The target is YfaE, a class I ribonucleotide reductase maintenance protein from Thaumasiovibrio.

Target sequence: MIKIDINQGEEVVYLDTEDNLLESLAEQGIDAEAQCKDGFCGSCKCTMLEGEVEYTQSALAFVMPDEILPCICKPLTSLKLANVTYHIKSK

Starting minibinder sequence: GNLSRREERRIIRNFRENIIDYVEYARRNGMSEEEVISMFVNPFERLAERSREKARFVLRILRRIKREDPELRRLLERLIREVERLLRQ

Predicted structure:
């Protein structure tokens, strides 16, 4: 079971039912900031404190070694993420 | 779906901020300008293979940032030259 910890404030179970981490968070009620959703603008960028991801396409946006782009990756392990800008969705 | 003007301006702002942040990182870590350029150009080629429409949108954004940000002008001139070369294929 893969779990995603967000800013030490929310924890969701990752379900591999969506195309990427960003959309999986949205399915779980976490509406994280994103604009292009195609890995070039960097708006979805956040820090990965712990864990590993695999990219589903090449990232065009510049990222530091400890940063990831949720809109174009999937977790390989449970993740601890920091500096995520998000809202909780009310359904 | 077409992007609204508001959405496009937010993409431009975020892209510009991403470039600025990485230029600062590269300077602090002694990366050459050639290294920074290749880190953009290699994945740009992958994007262009996937979608020429999205690649052309990125080119338009780069041109917009170059016009609006004199501090990035020299870097963006080099990036745009490479991007244009790739899109002429």
């Amino acid at each position: 079971m893969i779990k995603i910890d967000i800013n030490q404030g929310e924890e969701v179970v990752y379900l591999d039912t969506e195309d990427n981490l960003l959309e999986s968070l949205a399915e779980q009620g976490i509406d994280a900031e994103a604009q292009c959703k195609d890995g070039f603008c960097g708006s979805c960028k956040c820090t990965m404190l712990e864990g590993e991801v695999e990219y589903t396409q090449s990232a065009l946006a510049f990222v530091m070694p400890d940063e990831i782009l949720p809109c174009i990756c999937k977790p390989l392990t449970s993740l601890k993420l920091a500096n995520v800008t998000y809202h909780i969705k009310s359904k | 779906g077409n992007l609204s003007r508001r959405e496009e301006r937010r993409i431009i702002r975020n892209f510009r901020e991403n470039i600025i942040d990485y230029v600062e990182y590269a300077r602090r870590n002694g990366m050459s300008e050639e290294e920074v350029i290749s880190m953009f150009v290699n994945p740009f080629e992958r994007l262009a293979e996937r979608s020429r429409e999205k690649a052309r949108f990125v080119l338009r954004i780069l041109r917009r940032i170059k016009r609006e940000d004199p501090e990035l002008r020299r870097l963006l001139e080099r990036l745009i030259r490479e991007v244009e070369r790739l899109l002429r294929q």

Every verdict on binding here, like every structure, comes from a computed prediction and not from a measurement.

## Trial 1

Does the binder's Asp21→Gly variant outperform the starting design, our first baseline? No, it is predicted to underperform. Asp21, on helix 1, only grazes the target's Lys45 and Met64, yet with glycine the binder cannot be placed reliably. Glycine may loosen the helix, and it also removes a possible attraction to the lysine.

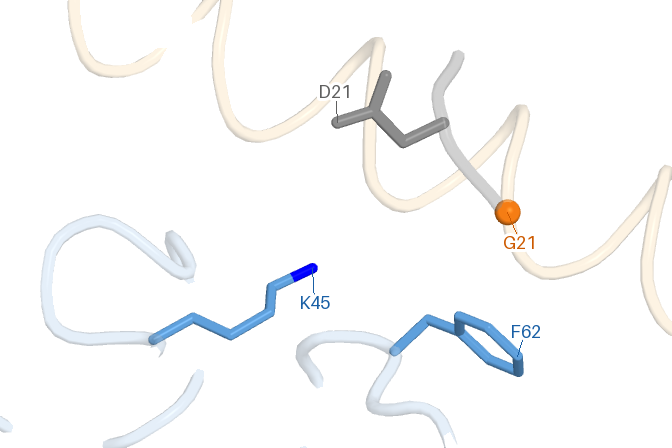
Asp21→Gly, with the old side chain in gray, the new residue in orange and the target's Lys45 and Phe62 in blue. Only one of the repeated predictions is pictured each time, with dashes for its possible hydrogen bonds; a bond that most other predictions lack is treated as absent in the text.

## Trial 2

Does Phe15→Gln help or harm binding? Neither, really, according to the prediction. On helix 1, Phe15 rests against the target's Phe40 and Cys41 and shares a backbone hydrogen bond with the latter, while glutamine only skims them. Elsewhere, the binder's Arg50 loses its salt bridge to target Asp38, but its Leu47 settles against target Leu60, perhaps compensating. The change is not kept.

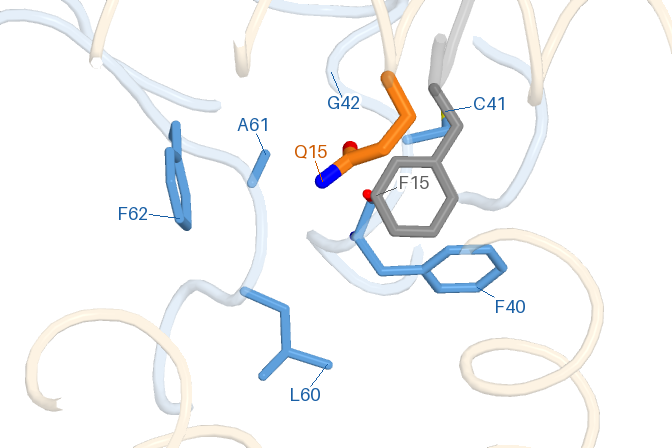
Phe15→Gln beside the target's Phe40, Cys41, Gly42 and Leu60 through Phe62.

## Trial 3

Does Lys54→Gly make this a better binder? No, it is modelled as a worse one. Lys54 reaches from helix 3 to form a salt bridge with the target's Asp38, and the glycine variant has no dependable binding position. The lost charge pair is a likely cause, though a floppier helix could contribute.

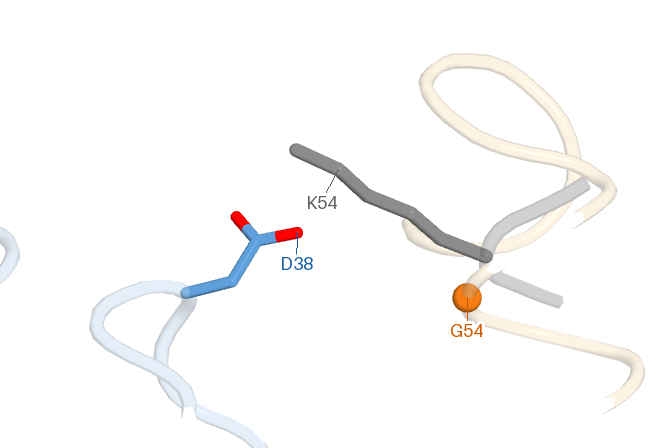
Lys54→Gly beside the target's Asp38.

## Trial 4

How does Arg50→His look for binding? Poor; predicted binding deteriorates. Arg50, on helix 2, pairs with the target's Asp38 and lies against its Gln57. With histidine, the arrangement of the complex becomes uncertain. Being shorter and mostly uncharged, histidine is probably a poorer partner for the aspartate.

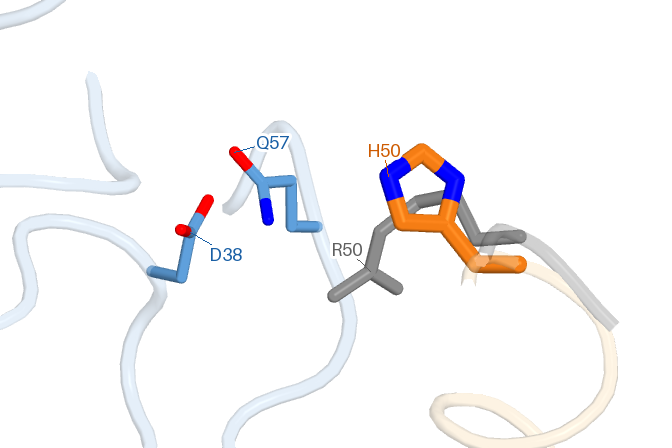
Arg50→His with the target's Asp38 and Gln57.

## Trial 5

Does the Asn18→Leu variant outperform the baseline? No, it is expected to bind less well. Asn18, on helix 1, touches the target's Phe62 and hydrogen-bonds to its backbone. Leucine is similar in size, but its side chain cannot make that bond, which may be why no convincing complex emerges.

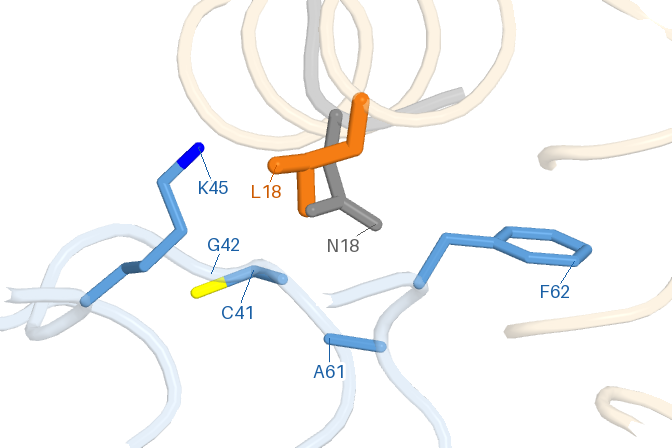
Asn18→Leu among the target's Cys41, Gly42, Lys45, Ala61 and Phe62.

## Trial 6

Does Arg10→Tyr/Tyr25→His help or harm? Neither; computed binding is about the same. Both positions are on helix 1. Tyr10 leans on the target's Gln35 as arginine did, while His25 keeps the old tyrosine's contact with target Met64 but loses Pro65. Both sites may be tolerant, although opposing effects could be cancelling. The starting design remains the baseline.

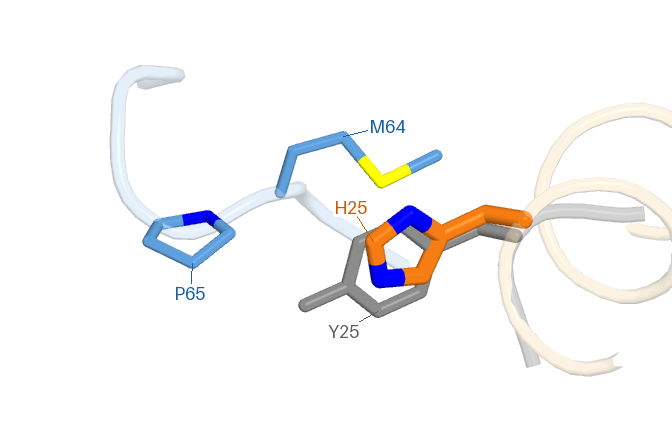
Tyr25→His beside the target's Met64 and Pro65.

## Trial 7

Does Asn18→Glu make a better binder? No, the prediction is for a worse one, with no trustworthy placement on the target. Asparagine's amide can both donate and accept hydrogen bonds, whereas the longer, charged glutamate can only accept them. Taken with the leucine result, this suggests that the backbone of target Phe62 suits a compact, neutral, polar partner.

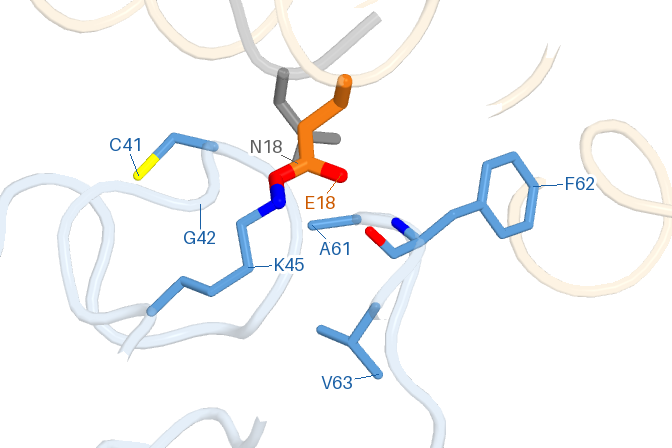
Asn18→Glu near the target's Cys41, Gly42, Lys45 and Ala61 through Val63.

## Trial 8

How does Ser51→Arg look for binding? Promising: predicted binding improves. Ser51, in a binder loop, has no consistent contact with the target, but arginine reaches its Asp38 and forms a salt bridge. The binder's Arg50 gives up its own bridge to that residue, and its Arg46 leaves target Ser58. Position 51 may simply offer a better approach to the aspartate. This variant becomes the baseline.

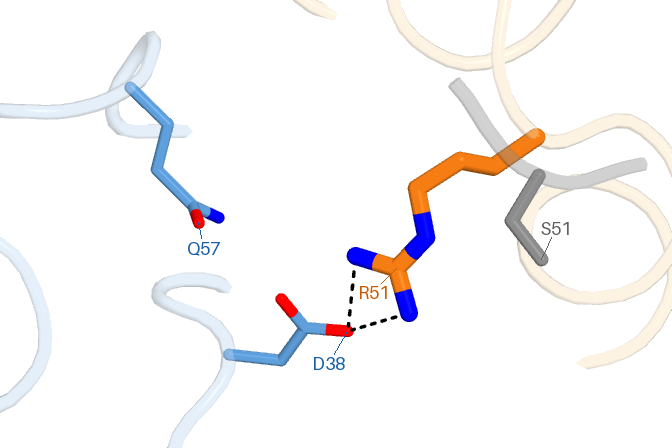
Ser51→Arg with the target's Asp38 and Gln57.

## Trial 9

Does the Leu47→Tyr variant outperform this baseline? Yes, by a wide predicted margin. Leu47, on helix 2, only brushes the target's Leu60. Tyrosine lies against both Leu60 and Ser58 and hydrogen-bonds to Asp38. It seems to suit this mixed surface by giving the hydrophobic residue a ring and the acidic one a hydroxyl. Tyr47 joins Arg51 in the baseline.

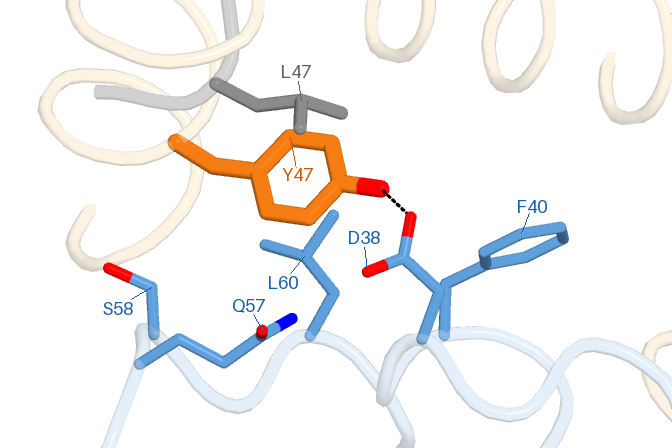
Leu47→Tyr among the target's Asp38, Phe40, Gln57, Ser58 and Leu60.

## Trial 10

Does Asn18→Trp help or harm binding? It does great harm in the prediction. In the baseline, Asn18 fits against the target's Gly42 and Phe62 and still bonds to the Phe62 backbone. The tryptophan variant finds no reliable fit, probably because its double ring is too bulky for a spot so close to the target's main chain.

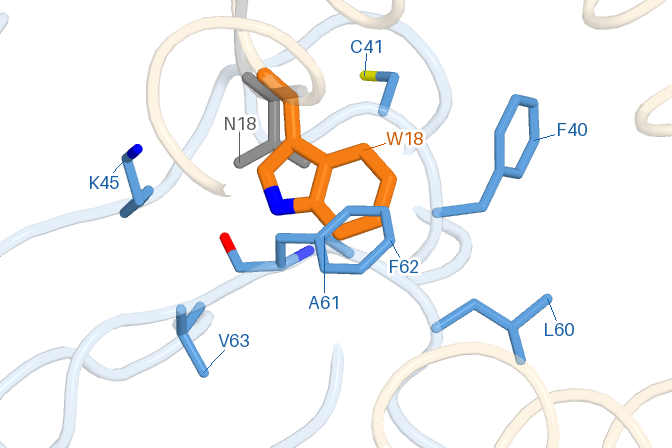
Asn18→Trp laid onto the earlier design's pose, near target residues including Cys41, Lys45 and Phe62.

## Trial 11

Does Tyr22→Asp make this a better binder? No, it is computed to be a far worse one. Tyr22, on helix 1, covers the target's Phe62, Val63 and Met64, and with aspartate the binding position is unresolved. A short, charged side chain presumably cannot replace an aromatic ring on this hydrophobic stretch.

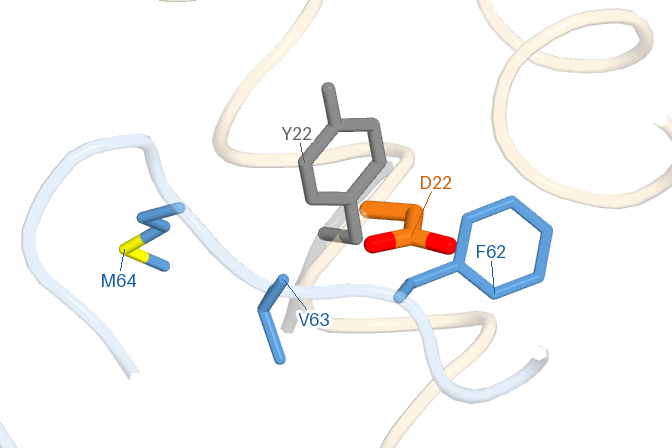
Tyr22→Asp superimposed on the earlier design's pose, with the target's Phe62, Val63 and Met64.

## Trial 12

How does Asn18→Leu/Phe44→His look? Very poor; modelled binding deteriorates sharply, and no credible complex is found. The pair removes both the Asn18 hydrogen bond to target Phe62 and the helix 2 phenylalanine that rests on target Leu60. Leu18 was already unfavorable in the starting design, but His44 is not tried alone, so its share of the damage is unknown.

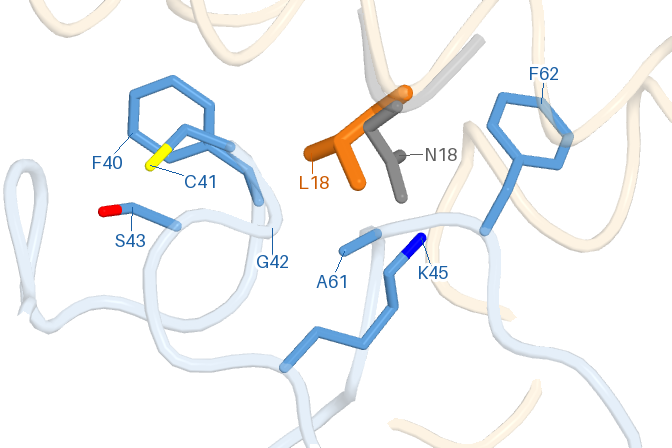
Asn18→Leu, with the variant laid onto the earlier design's pose, near target residues including Gly42, Ser43 and Phe62.

## Trial 13

Does the Tyr47→Gln variant outperform the baseline? No, it is predicted to fall far short. Tyr47 bonds to the target's Asp38 while covering Ser58 and Leu60, and the glutamine variant cannot be positioned with confidence. Since neither hydrophobic leucine nor polar glutamine matches tyrosine here, the site appears to reward its combination of reach, ring and hydroxyl.

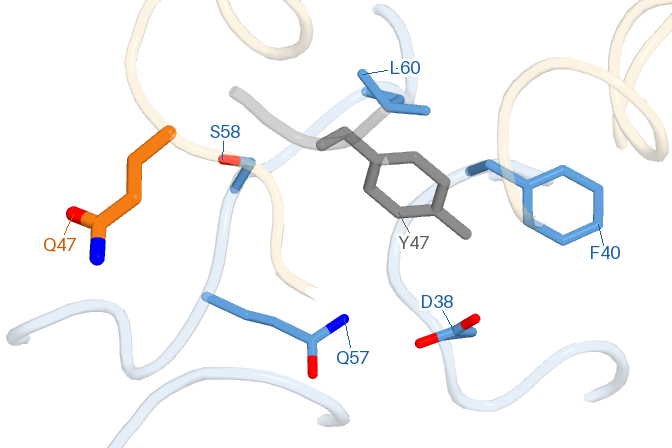
Tyr47→Gln overlaid on the earlier design's pose, with the target's Asp38, Phe40, Gln57, Ser58 and Leu60.

## Trial 14

Does Phe40→Trp, on the binder's helix 2, help or harm? It harms predicted binding severely. The phenylalanine touches both Leu60 and Phe62 of the target. Tryptophan keeps Leu60 and adds a hydrogen bond to its backbone, but loses Phe62. The binder's Met39 also parts from target Phe62, and its Tyr22 from target Met64. The larger ring seems to disrupt more packing than one hydrogen bond repays.

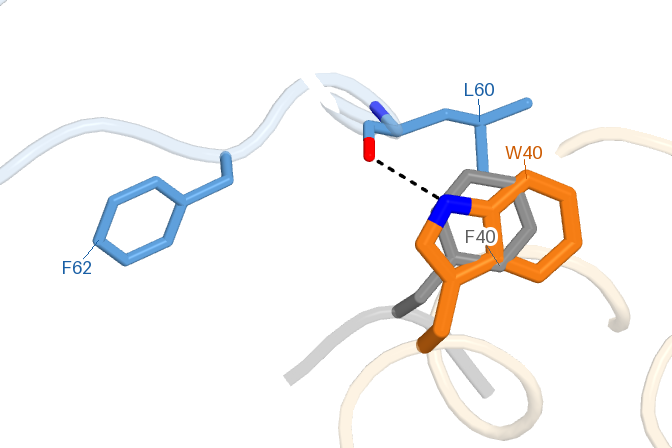
The binder's Phe40→Trp beside the target's Leu60 and Phe62.

## Trial 15

Does Leu3→Phe/Val83→Leu make a better binder? Yes, it is predicted to. In the loop near the binder's N-terminus, Phe3 meets the target's Cys36, where leucine had no lasting contact. Position 83, on helix 4, has none before or after. The binder's Asn14 also gains a hydrogen bond to target Ser43. The added contacts could explain the gain, but neither change can be credited alone. Both enter the baseline.

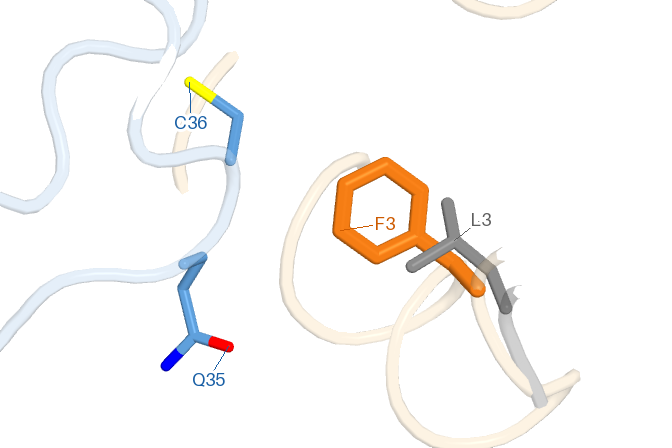
Leu3→Phe beside the target's Gln35 and Cys36.

## Trial 16

How does Ile61→Gln/Leu62→Phe, on the binder's helix 3, look for binding? Very poor; expected binding drops steeply. Neither position makes steady contact with the target before or after, yet the interface shifts. The binder's Asn14 loses its bond to target Ser43, Asn18 leaves target Gly42, and Ile19 leaves target Phe62. New contacts from Asn14 to target Cys41 and from Arg51 to target Gln57 evidently do not compensate. The pair may disturb the binder's own packing and so displace helix 1.

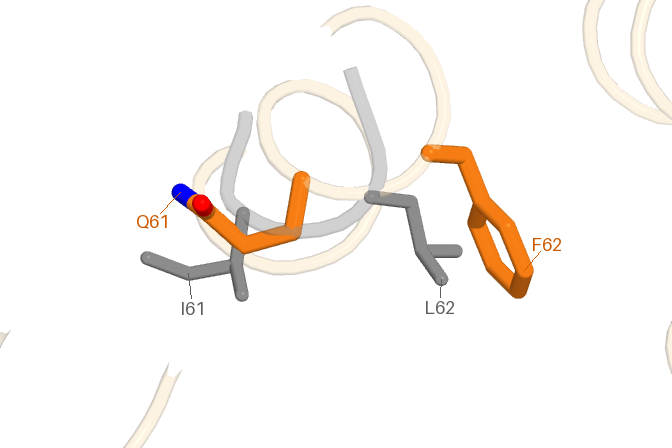
The binder's Ile61→Gln/Leu62→Phe, with no target residue close enough to be drawn.

## Trial 17

Does the Asn14→Leu variant outperform the baseline? No, it underperforms in the prediction. Leucine at this helix 1 position still touches the target's Ser43 and also reaches Gln35, but asparagine's hydrogen bond to Ser43 is gone. The binder's Val36 also loses contact with target Phe62. Extra hydrophobic surface seems a poor trade for a hydrogen bond on this polar patch.

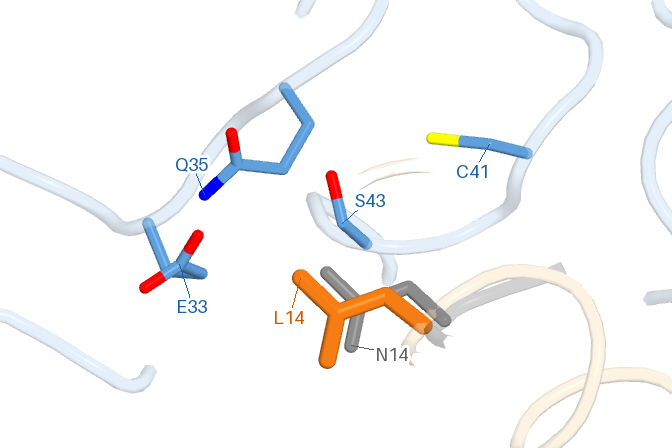
Asn14→Leu among the target's Glu33, Gln35, Cys41 and Ser43.

## Trial 18

Does Leu79→Ile help or harm? It harms computed binding. Leu79, on helix 4, has no regular contact with the target, and isoleucine only just reaches its Phe62. The binder's Val36 loses that same residue, while Arg51 gains a hydrogen bond to target Gln57. These shifts do not clearly explain the result, and the change is dropped.

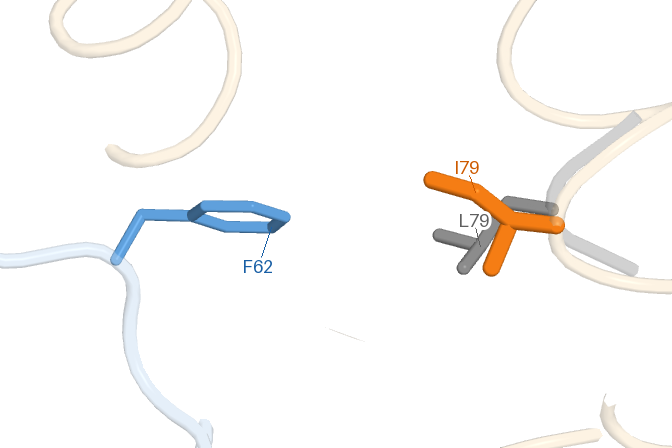
Leu79→Ile with the target's Phe62.

## The design and its lessons

The best design carries Leu3→Phe/Leu47→Tyr/Ser51→Arg/Val83→Leu. It is predicted to bind far better than the starting design, and its interface is modelled with confidence.

Final sequence: GNFSRREERRIIRNFRENIIDYVEYARRNGMSEEEVISMFVNPFERYAERRREKARFVLRILRRIKREDPELRRLLERLIRELERLLRQ

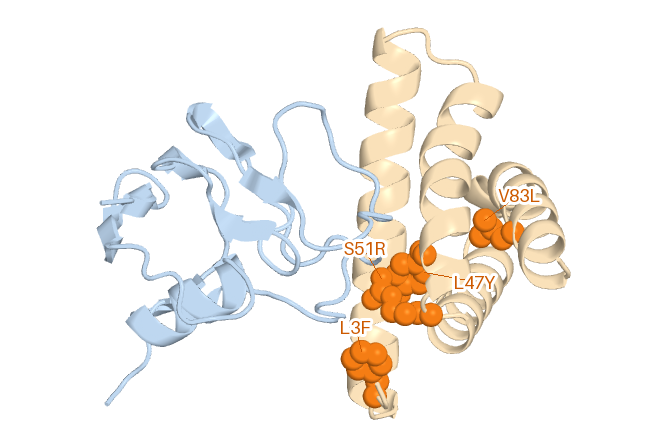
The whole final complex, with the target in pale blue, the binder in pale orange and the side chains that differ from the start as orange spheres.

The predictions favor a binder that covers the target's hydrophobic loop residues with closely fitted nonpolar side chains. The binder's Tyr22, Phe40, Phe44 and Tyr47 line the target's Leu60, Phe62 and Val63. Tyrosine at 47 gives the largest predicted gain, apparently by joining this patch to the target's Asp38. That aspartate also favors long, positive partners, here Arg51 and Lys54.

On helix 1, the predictions prefer small amides: Asn18 for the backbone of target Phe62, and Asn14 for target Ser43. They also favor aspartate over glycine at 21, where it ends up paired with target Lys45. Phe3, resting on target Cys36, is supported only together with Leu83. Binder positions 10, 15 and 25 tolerate the few changes tried.

The predictions argue against replacing either asparagine, enlarging the binder's Phe40 to tryptophan, trading the rings at 22 or 47 for smaller polar groups, or removing positive side chains near target Asp38. They also favor leaving the binder's Ile61 and Leu62 pair and its Leu79 as they are, since even residues with no steady target contact can affect modelled binding.